# Fitting a helical minibinder to an anti-sigma factor antagonist

The chemical problem at this site is that greasy and charged side chains sit close together. Leucines and cysteines offer surface to bury, but arginines and aspartates surround them, so a binder has to cover the former while accommodating the latter. The target is an anti-sigma factor antagonist from Actinomycetes, possibly just one domain of it, and the binder has 81 residues. All structures and effects here are computed, not measured, and real binding may differ.

Target sequence: MTPDADDRAPNPTEEKAADPLRHVPPPANSHARTRRCGPFTVVEVLGEIDLATAVFAAEHLDAATARPEPDVLVDLRRVDFFDCSGLRVLCRAETRARDRGGRLRIVSDAPRIRRLLRGAGLLDRFAPLAGIPGEDGDAP

Starting binder: NDEEKEAKKLLKEVAEEVKKDLDDEDKKEKVEELVDEFIDGAEDGDKEDVLIDFILDANDKGFSKEQIKEEIALLFEDILN

Folding the sequences together gives this model.
């Protein structure tokens, strides 16, 4: 879905910038930062993600999935703690990405993350990648 | 132990509350399956106690029973979608 780049979008609430191809991520916060990596939007999650802090990661994931056909990688490799609050944020973000014709995947090599996903029955939904494609210098 | 028993009780309370708001019998059955997978898995000794561990950790961090139940209810809703 595109709101028409040539101002054929009559809604008065659209941004004045009116450039739907511009993707300005939210400012980094204590628990998340967003960057581009080739075709991917990478959301790096940091610190402890629990009931009080999941909202800070959700802010970035909401923005990353708010575009058409998002291709999001959630990088959990630097997370110090991650629980069901984090799973809920991931599930919501993945559903939003899928509803917009895109996808959301997870990057982690931590056994705790894999056990958490397995226990919640989410391994098929979020099968973790070992790294961000292209950053290791092997394959695009 | 007593903390794990209280956590299991809380999880069952959330499951019942979530099921009351559902009008789809298949979704009600799915909620029961999720609870069984998380609670009964601890009895088998091989499964992860994902929701029980969450409840225990959140309680240790001072979150209220109501906050914990709301988070689990939202997780169930997200899994069901």
């Amino acid at each position: 879905m595109t709101p028409d780049a040539d101002d054929r979008a009559p809604n008065p609430t659209e941004e004045k910038a009116a450039d739907p191809l511009r993707h300005v991520p939210p400012p980094a916060n204590s628990h998340a930062r967003t960057r581009r990596c080739g075709p991917f939007t990478v959301v790096e999650v940091l610190g402890e993600i629990d009931l009080a802090t999941a909202v800070f990661a959700a802010e970035h994931l909401d923005a990353a999935t708010a575009r058409p056909e998002p291709d999001v990688l959630v990088d959990l490799r630097r997370v110090d703690f991650f629980d069901c609050s984090g799973l809920r944020v991931l599930c919501r973000a993945e559903t939003r990405a899928r509803d917009r014709g895109g996808r959301l995947r997870i990057v982690s090599d931590a056994p705790r993350i894999r056990r958490l996903l397995r226990g919640a029955g989410l391994l098929d939904r979020f099968a973790p990648l070992a790294g961000i494609p292209g950053e290791d210098g092997d394959a695009p | 132990n007593d903390e794990e028993k209280e956590a299991k009780k809380l999880l069952k309370e959330v499951a019942e509350e979530v099921k009351k708001d559902l009008d789809d019998e298949d979704k009600k059955e799915k909620v029961e399956e999720l609870v069984d997978e998380f609670i009964d898995g601890a009895e088998d000794g091989d499964k992860e106690d994902v929701l029980i561990d969450f409840i225990l950790d959140a309680n240790d961090k001072g979150f209220s029973k109501e906050q914990i139940k709301e988070e689990i209810a939202l997780l169930f809703e997200d899994i069901l979608n």

Each step mutates the parent sequence, meaning the best design so far, and is compared with it.

## Step 1: Positions 54 and 57

F to R at position 54 and D to A at position 57 are predicted to make the binder bind about the same. In helix 3, F54 lies against target D83 and C84, whereas R54 lies against F81 and D83. A57 keeps its contact with target F81 and removes a negative charge near D83. Binder D49 gains a salt bridge to target R115, while binder V50 loses L116. Gains and losses may cancel, and the parent stays.

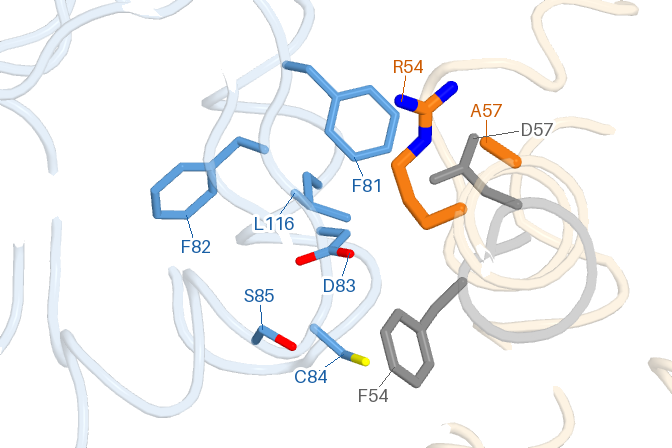
F to R at 54 and D to A at 57 near target F81, D83 and C84, with old side chains gray, new ones orange and target residues blue. Only one of the repeated predictions is pictured each time, with dashes for its possible hydrogen bonds; the discussion ignores those that don't recur across predictions.

## Step 2: Positions 71 and 78

There is reason to expect that E to R at position 71 and D to E at position 78 make binding far weaker. In the parent's helix 4, E71 touches target L51 and S85 and forms a salt bridge with R88, while D78 rests on C91. The variant has no reliable placement. Putting one arginine opposite another plausibly replaces attraction with repulsion.

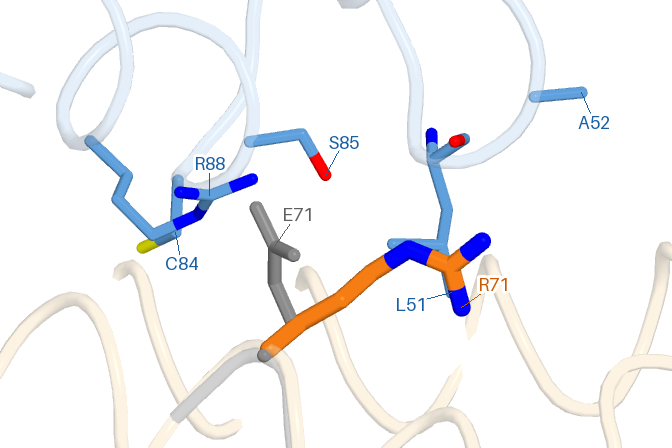
E to R at 71, overlaid on the parent's pose near target L51, S85 and R88.

## Step 3: Positions 75 and 79

The binder is altered by L to A at position 75 and I to V at position 79, and its predicted grip loosens. Binder L75 nestles against target C84, L87 and R88, while I79 only grazes A120 and R125. The new pose is uncertain, but shrinking L75 probably leaves a hydrophobic gap.

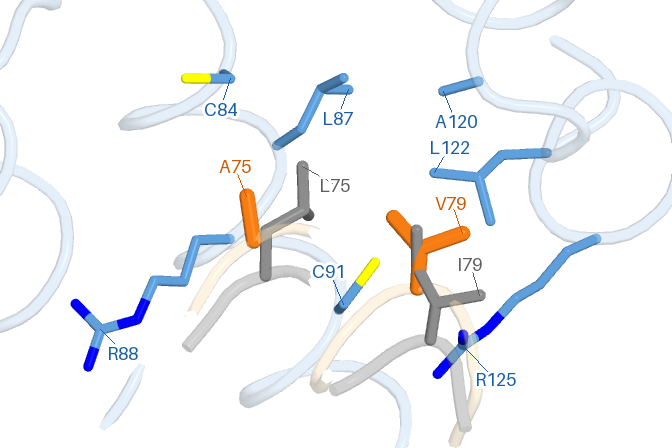
L to A at 75 and I to V at 79 near target C84, L87, R88 and R125.

## Step 4: Positions 51 and 74

With L to K at position 51 and L to F at position 74, the binder is predicted to bind worse. The binder's L51, in helix 3, covers target C84, and its L74, in helix 4, leans on R88. The variant cannot be placed with confidence. Burying a lysine charge could be costly, though the larger F74 may also contribute.

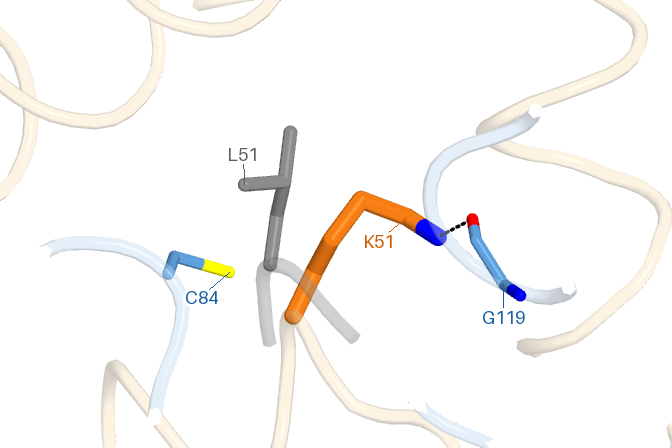
L to K at binder position 51 near target C84 and G119.

## Step 5: Positions 48 and 74

Expect E to N at position 48 and L to D at position 74 to make binding neither stronger nor weaker. Loop residue E48 forms salt bridges with target R115 and R118, which neutral N48 gives up. Meanwhile D74 gains one with target R88, and binder K47 makes a backbone hydrogen bond to R115. This looks like an even trade, and neither mutation is kept.

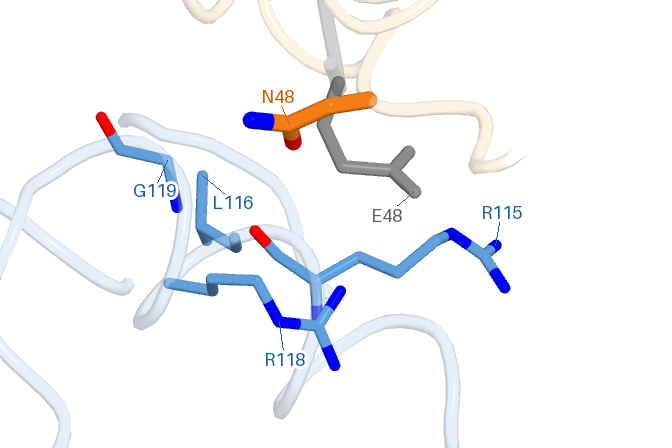
E to N at 48 near target R115, R118 and G119.

## Step 6: Positions 57, 74 and 75

The binder takes D to W at position 57, L to F at position 74 and L to K at position 75, and its modelled grip loosens greatly. No dependable pose emerges. Bulky rings replace residues that touch target F81 and R88, and K75 would bring positive charge between C84, L87 and R88. The lysine is a likely culprit, but is not tested alone.

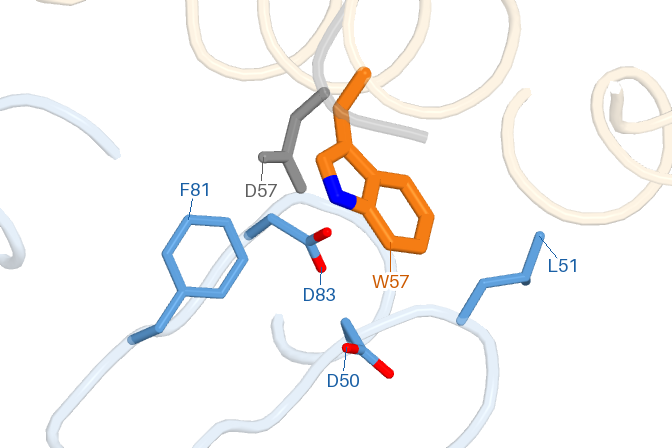
D to W at 57, overlaid on the parent's pose near target F81 and D83.

## Step 7: Positions 51, 71 and 75

L to I at position 51, E to D at position 71 and L to A at position 75 make the binder bind worse in the prediction. Its placement is doubtful. Isoleucine reshapes the surface facing target C84, aspartate shortens the reach toward R88, and alanine again removes the bulk facing L87. Conserving chemical class may not be enough when shape changes.

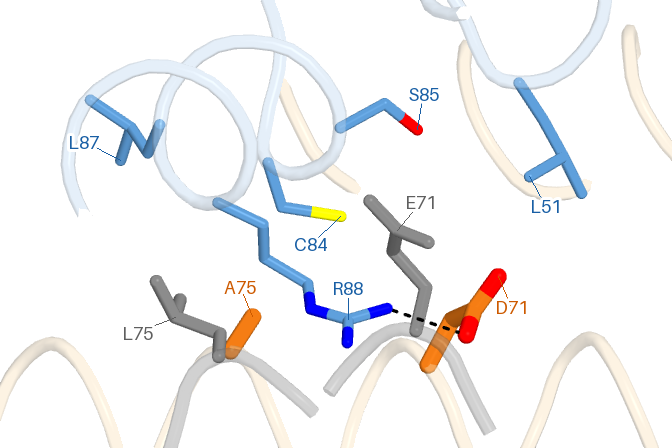
E to D at 71 and L to A at 75 near target C84, L87 and R88.

## Step 8: Positions 63, 67 and 75

F to I at position 63, Q to W at position 67 and L to D at position 75 are expected to make binding much weaker. In the parent, loop residue F63 covers target L51 and A52, and Q67 brushes the same leucine. The variant finds no convincing pose. Although target R88 is nearby, an aspartate at 75 probably suits the nonpolar C84 and L87 poorly.

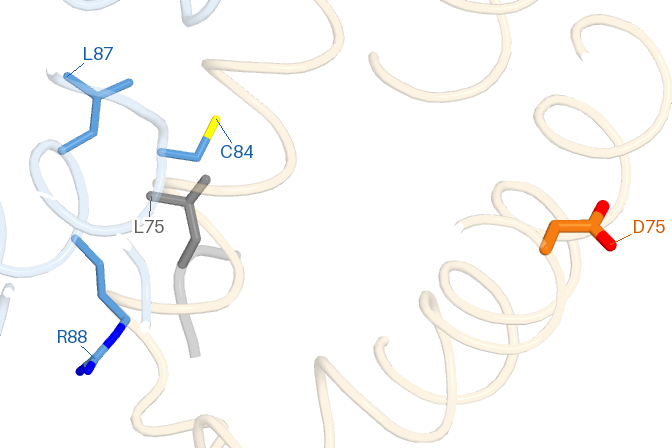
L to D at 75, overlaid on the parent's pose near target C84, L87 and R88.

## Step 9: Positions 71 and 78

The binder is changed by E to R at position 71 and D to P at position 78, and its predicted hold is far looser. There is no trustworthy pose to inspect. The charge facing target R88 is again reversed, and proline may also distort helix 4 where it meets C91.

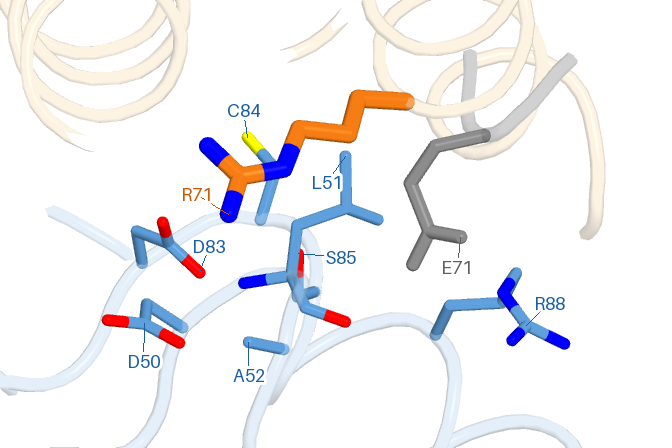
E to R at 71, overlaid on the parent's pose near target S85 and R88.

## Step 10: Positions 63 and 74

With F to Y at position 63 and L to S at position 74, the binder is predicted to bind no differently. Y63 keeps the contact with target L51 but loses A52, and little S74 hardly reaches R88. Elsewhere binder E48 gains target R112 and binder V50 gains D83, while D78 loses C91. The pair seems tolerated but is not carried forward.

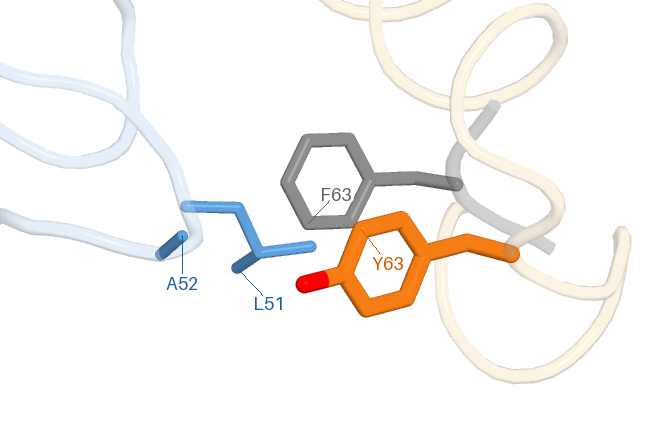
F to Y at 63 near target L51 and A52.

## Step 11: Positions 46 and 50

Expect D to N at position 46 and V to P at position 50 to leave binding essentially unchanged. Loop position 46 has no lasting target contact either way. Binder V50 touches target L116 and G119, whereas P50 keeps only L116. Proline is plausibly accepted because it sits near the start of helix 3. The parent stays.

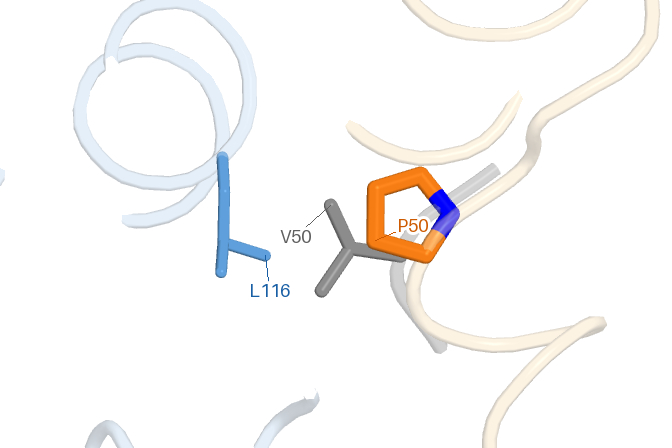
V to P at binder position 50 near target L116, with the old binder overlaid on the new pose.

## Step 12: Positions 51 and 54

The binder receives L to E at position 51 and F to L at position 54, and its computed grip slackens sharply. Both original residues cover target C84, and F54 also meets D83. The new arrangement is uncertain, but adding an acid and removing a ring probably spoils this nonpolar cover.

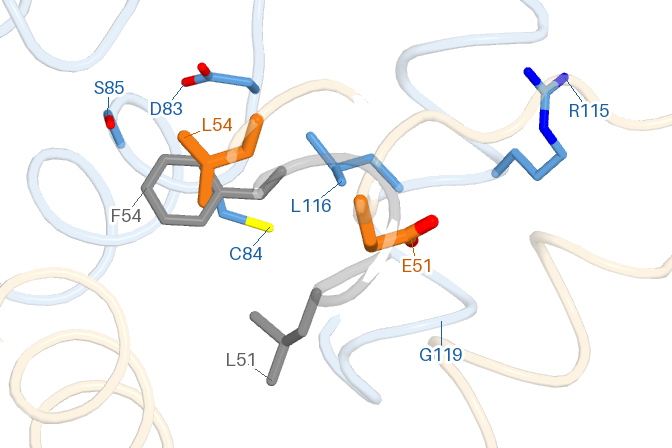
L to E at binder position 51 and F to L at 54 near target D83 and C84.

## Step 13: Positions 57 and 71

D to E at position 57 and E to R at position 71 are predicted to make the binder bind far worse, again without a reliable pose. Position 57 stays acidic beside target D83, while 71 loses the charge that pairs with R88. Every variant with R71 has fared this badly, whatever accompanies it, which strongly suggests the reversal is responsible.

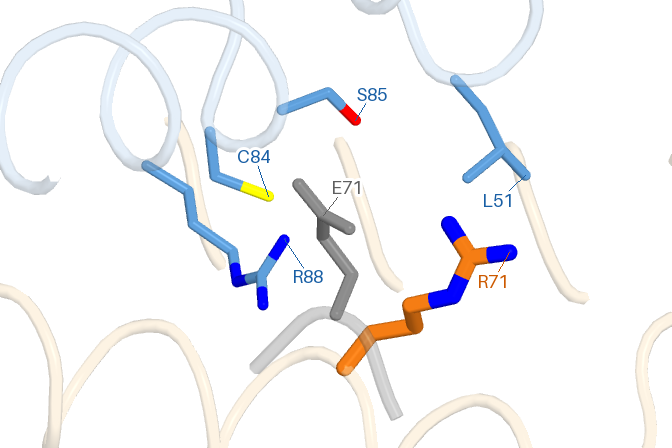
E to R at 71 near target L51, S85 and R88.

## Step 14: Positions 51 and 78

There is reason to expect that L to F at position 51 and D to E at position 78 make binding far stronger. Binder F51 still covers target C84, now with a broad aromatic face. The longer E78 keeps C91, reaches R92 and makes a backbone hydrogen bond to R125. Binder E71 also gains a hydrogen bond to target S85.

Fuller packing and longer reach may both help, and their shares cannot be separated. E78 also appeared in step 2, which further implicates R71 there. This variant becomes the parent sequence.

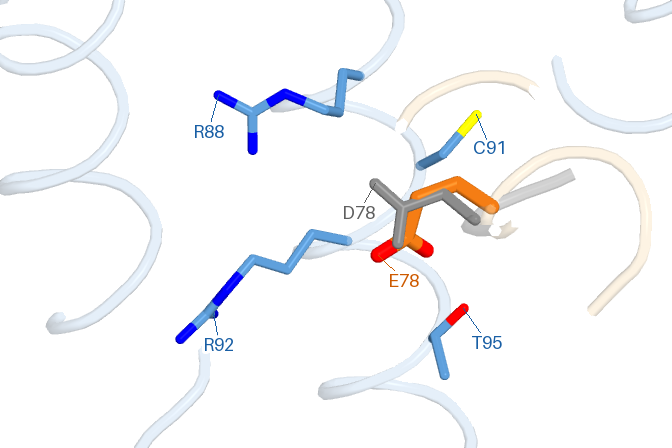
D to E at 78 near target R88, C91 and R92.

## Step 15: Positions 48 and 63

The new parent is altered by E to N at position 48 and F to Y at position 63, and its predicted grip loosens. N48 trades the salt bridge with target R115 for a hydrogen bond to the G119 backbone, and Y63 loses A52. Unlike step 5, no new salt bridge compensates, which may explain the difference.

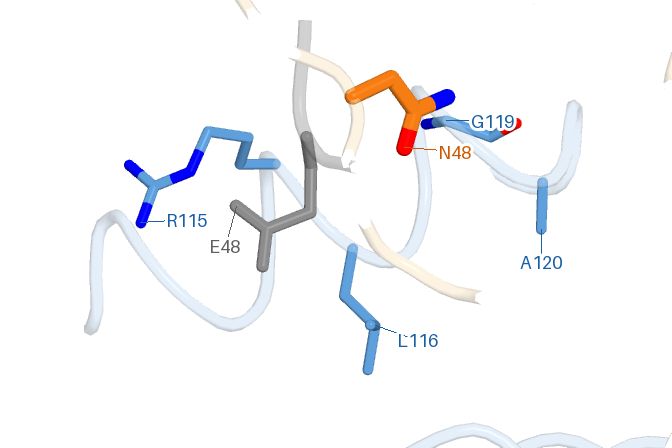
E to N at 48 near target R115 and G119.

## Step 16: Positions 34, 74 and 81

With L to V at position 34, L to A at position 74 and N to D at position 81, the binder is predicted to bind worse. In helix 2, L34 rests on target A120, which the shorter V34 only skims. A74 still touches R88, and the binder's terminal D81 just brushes T95. Binder V50 also loses target G119, so thinner packing around G119 and A120 may be the cost.

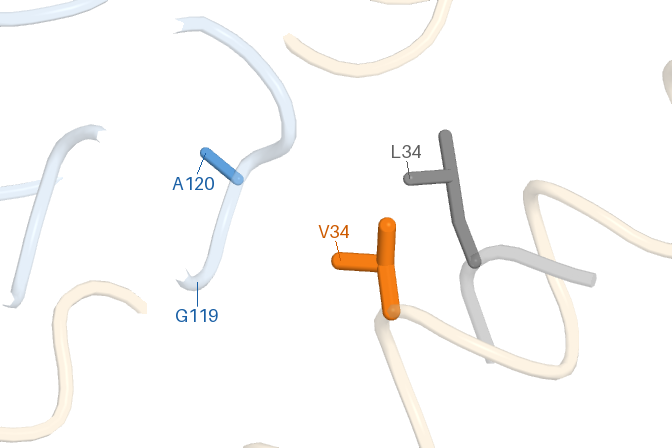
L to V at 34 near target G119 and A120.

## Step 17: Positions 20, 31 and 50

Expect K to D at position 20, V to M at position 31 and V to P at position 50 to make binding stronger. Positions 20 and 31, in helices 1 and 2, make no consistent target contact, and binder P50 touches target L116 and G119 just as valine does. The contacts do not explain the gain, and P50 brought none in step 11. All three mutations enter the parent sequence.

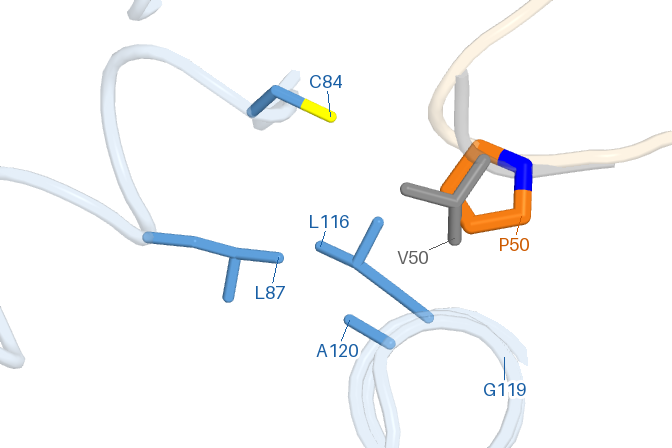
V to P at binder position 50 near target L116, G119 and A120.

## Step 18: Positions 63 and 74

The binder is altered by F to Y at position 63 and L to S at position 74, and its predicted grip tightens. Y63 keeps target L51 and loses A52, while S74 stays against R88. Binder I79 gains a backbone hydrogen bond to target R125, binder N81 settles on T95, and binder D57 no longer sits near the like-charged target D50.

The same pair was neutral in step 10, so the benefit appears to depend on the mutations acquired since. Both are carried forward.

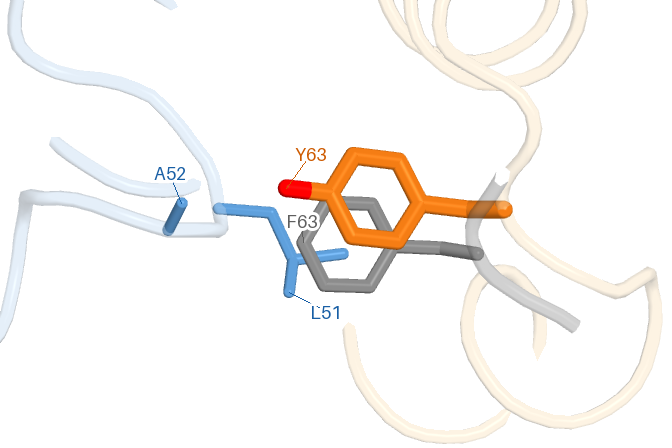
F to Y at 63 near target L51 and A52.

## Step 19: Positions 1 and 55

N to S at position 1 and I to V at position 55 are predicted to make the binder bind about the same. Neither the N-terminus nor this helix 3 position contacts the target steadily, before or after. The parent stays.

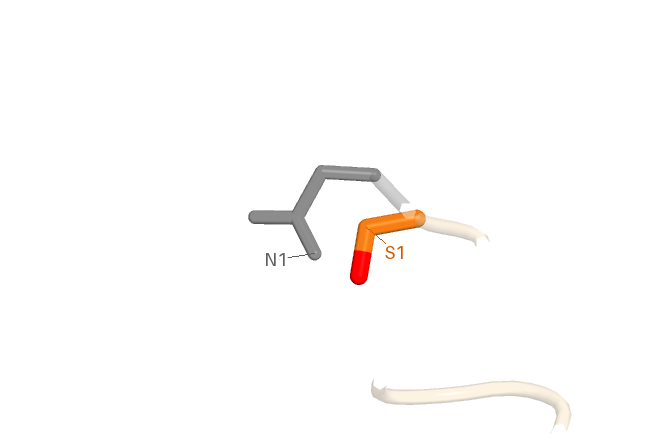
N to S at 1, with no target residue close enough to draw.

## What this target wants

The best design comes from step 18. It carries D20, M31, P50, F51, Y63, S74 and E78, has a confidently modelled interface, and is predicted to bind far better than the start.

Final binder: NDEEKEAKKLLKEVAEEVKDDLDDEDKKEKMEELVDEFIDGAEDGDKEDPFIDFILDANDKGYSKEQIKEEIASLFEEILN

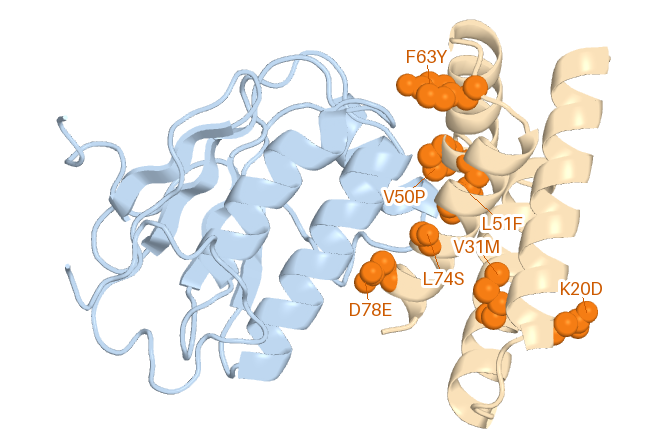
The final complex, with the target pale blue, the binder pale orange and side chains that differ from the start shown as orange spheres.

The predictions favor a hydrophobic center, with binder F51, F54 and L75 around target C84 and L75 also reaching L87. Beside it, binder F38 and P50 cover the target stretch from L116 to G121, and an aromatic residue at 63 rests on target L51.

Around that center, they favor complementary charges: binder E71 with target R88 and its neighbor S85, binder E48 with R115, and binder K61 with D50. The best design also uses E78 to reach target R92, with backbone hydrogen bonds from binder positions 78 and 79 to R125. Position 74 can be small and polar.

The predictions disfavor arginine at 71, charge at 51 or 75, and shrinking L75. Because these mutations always come with others, each assignment is an inference, and a neutral pair may be worth trying again once the parent has changed.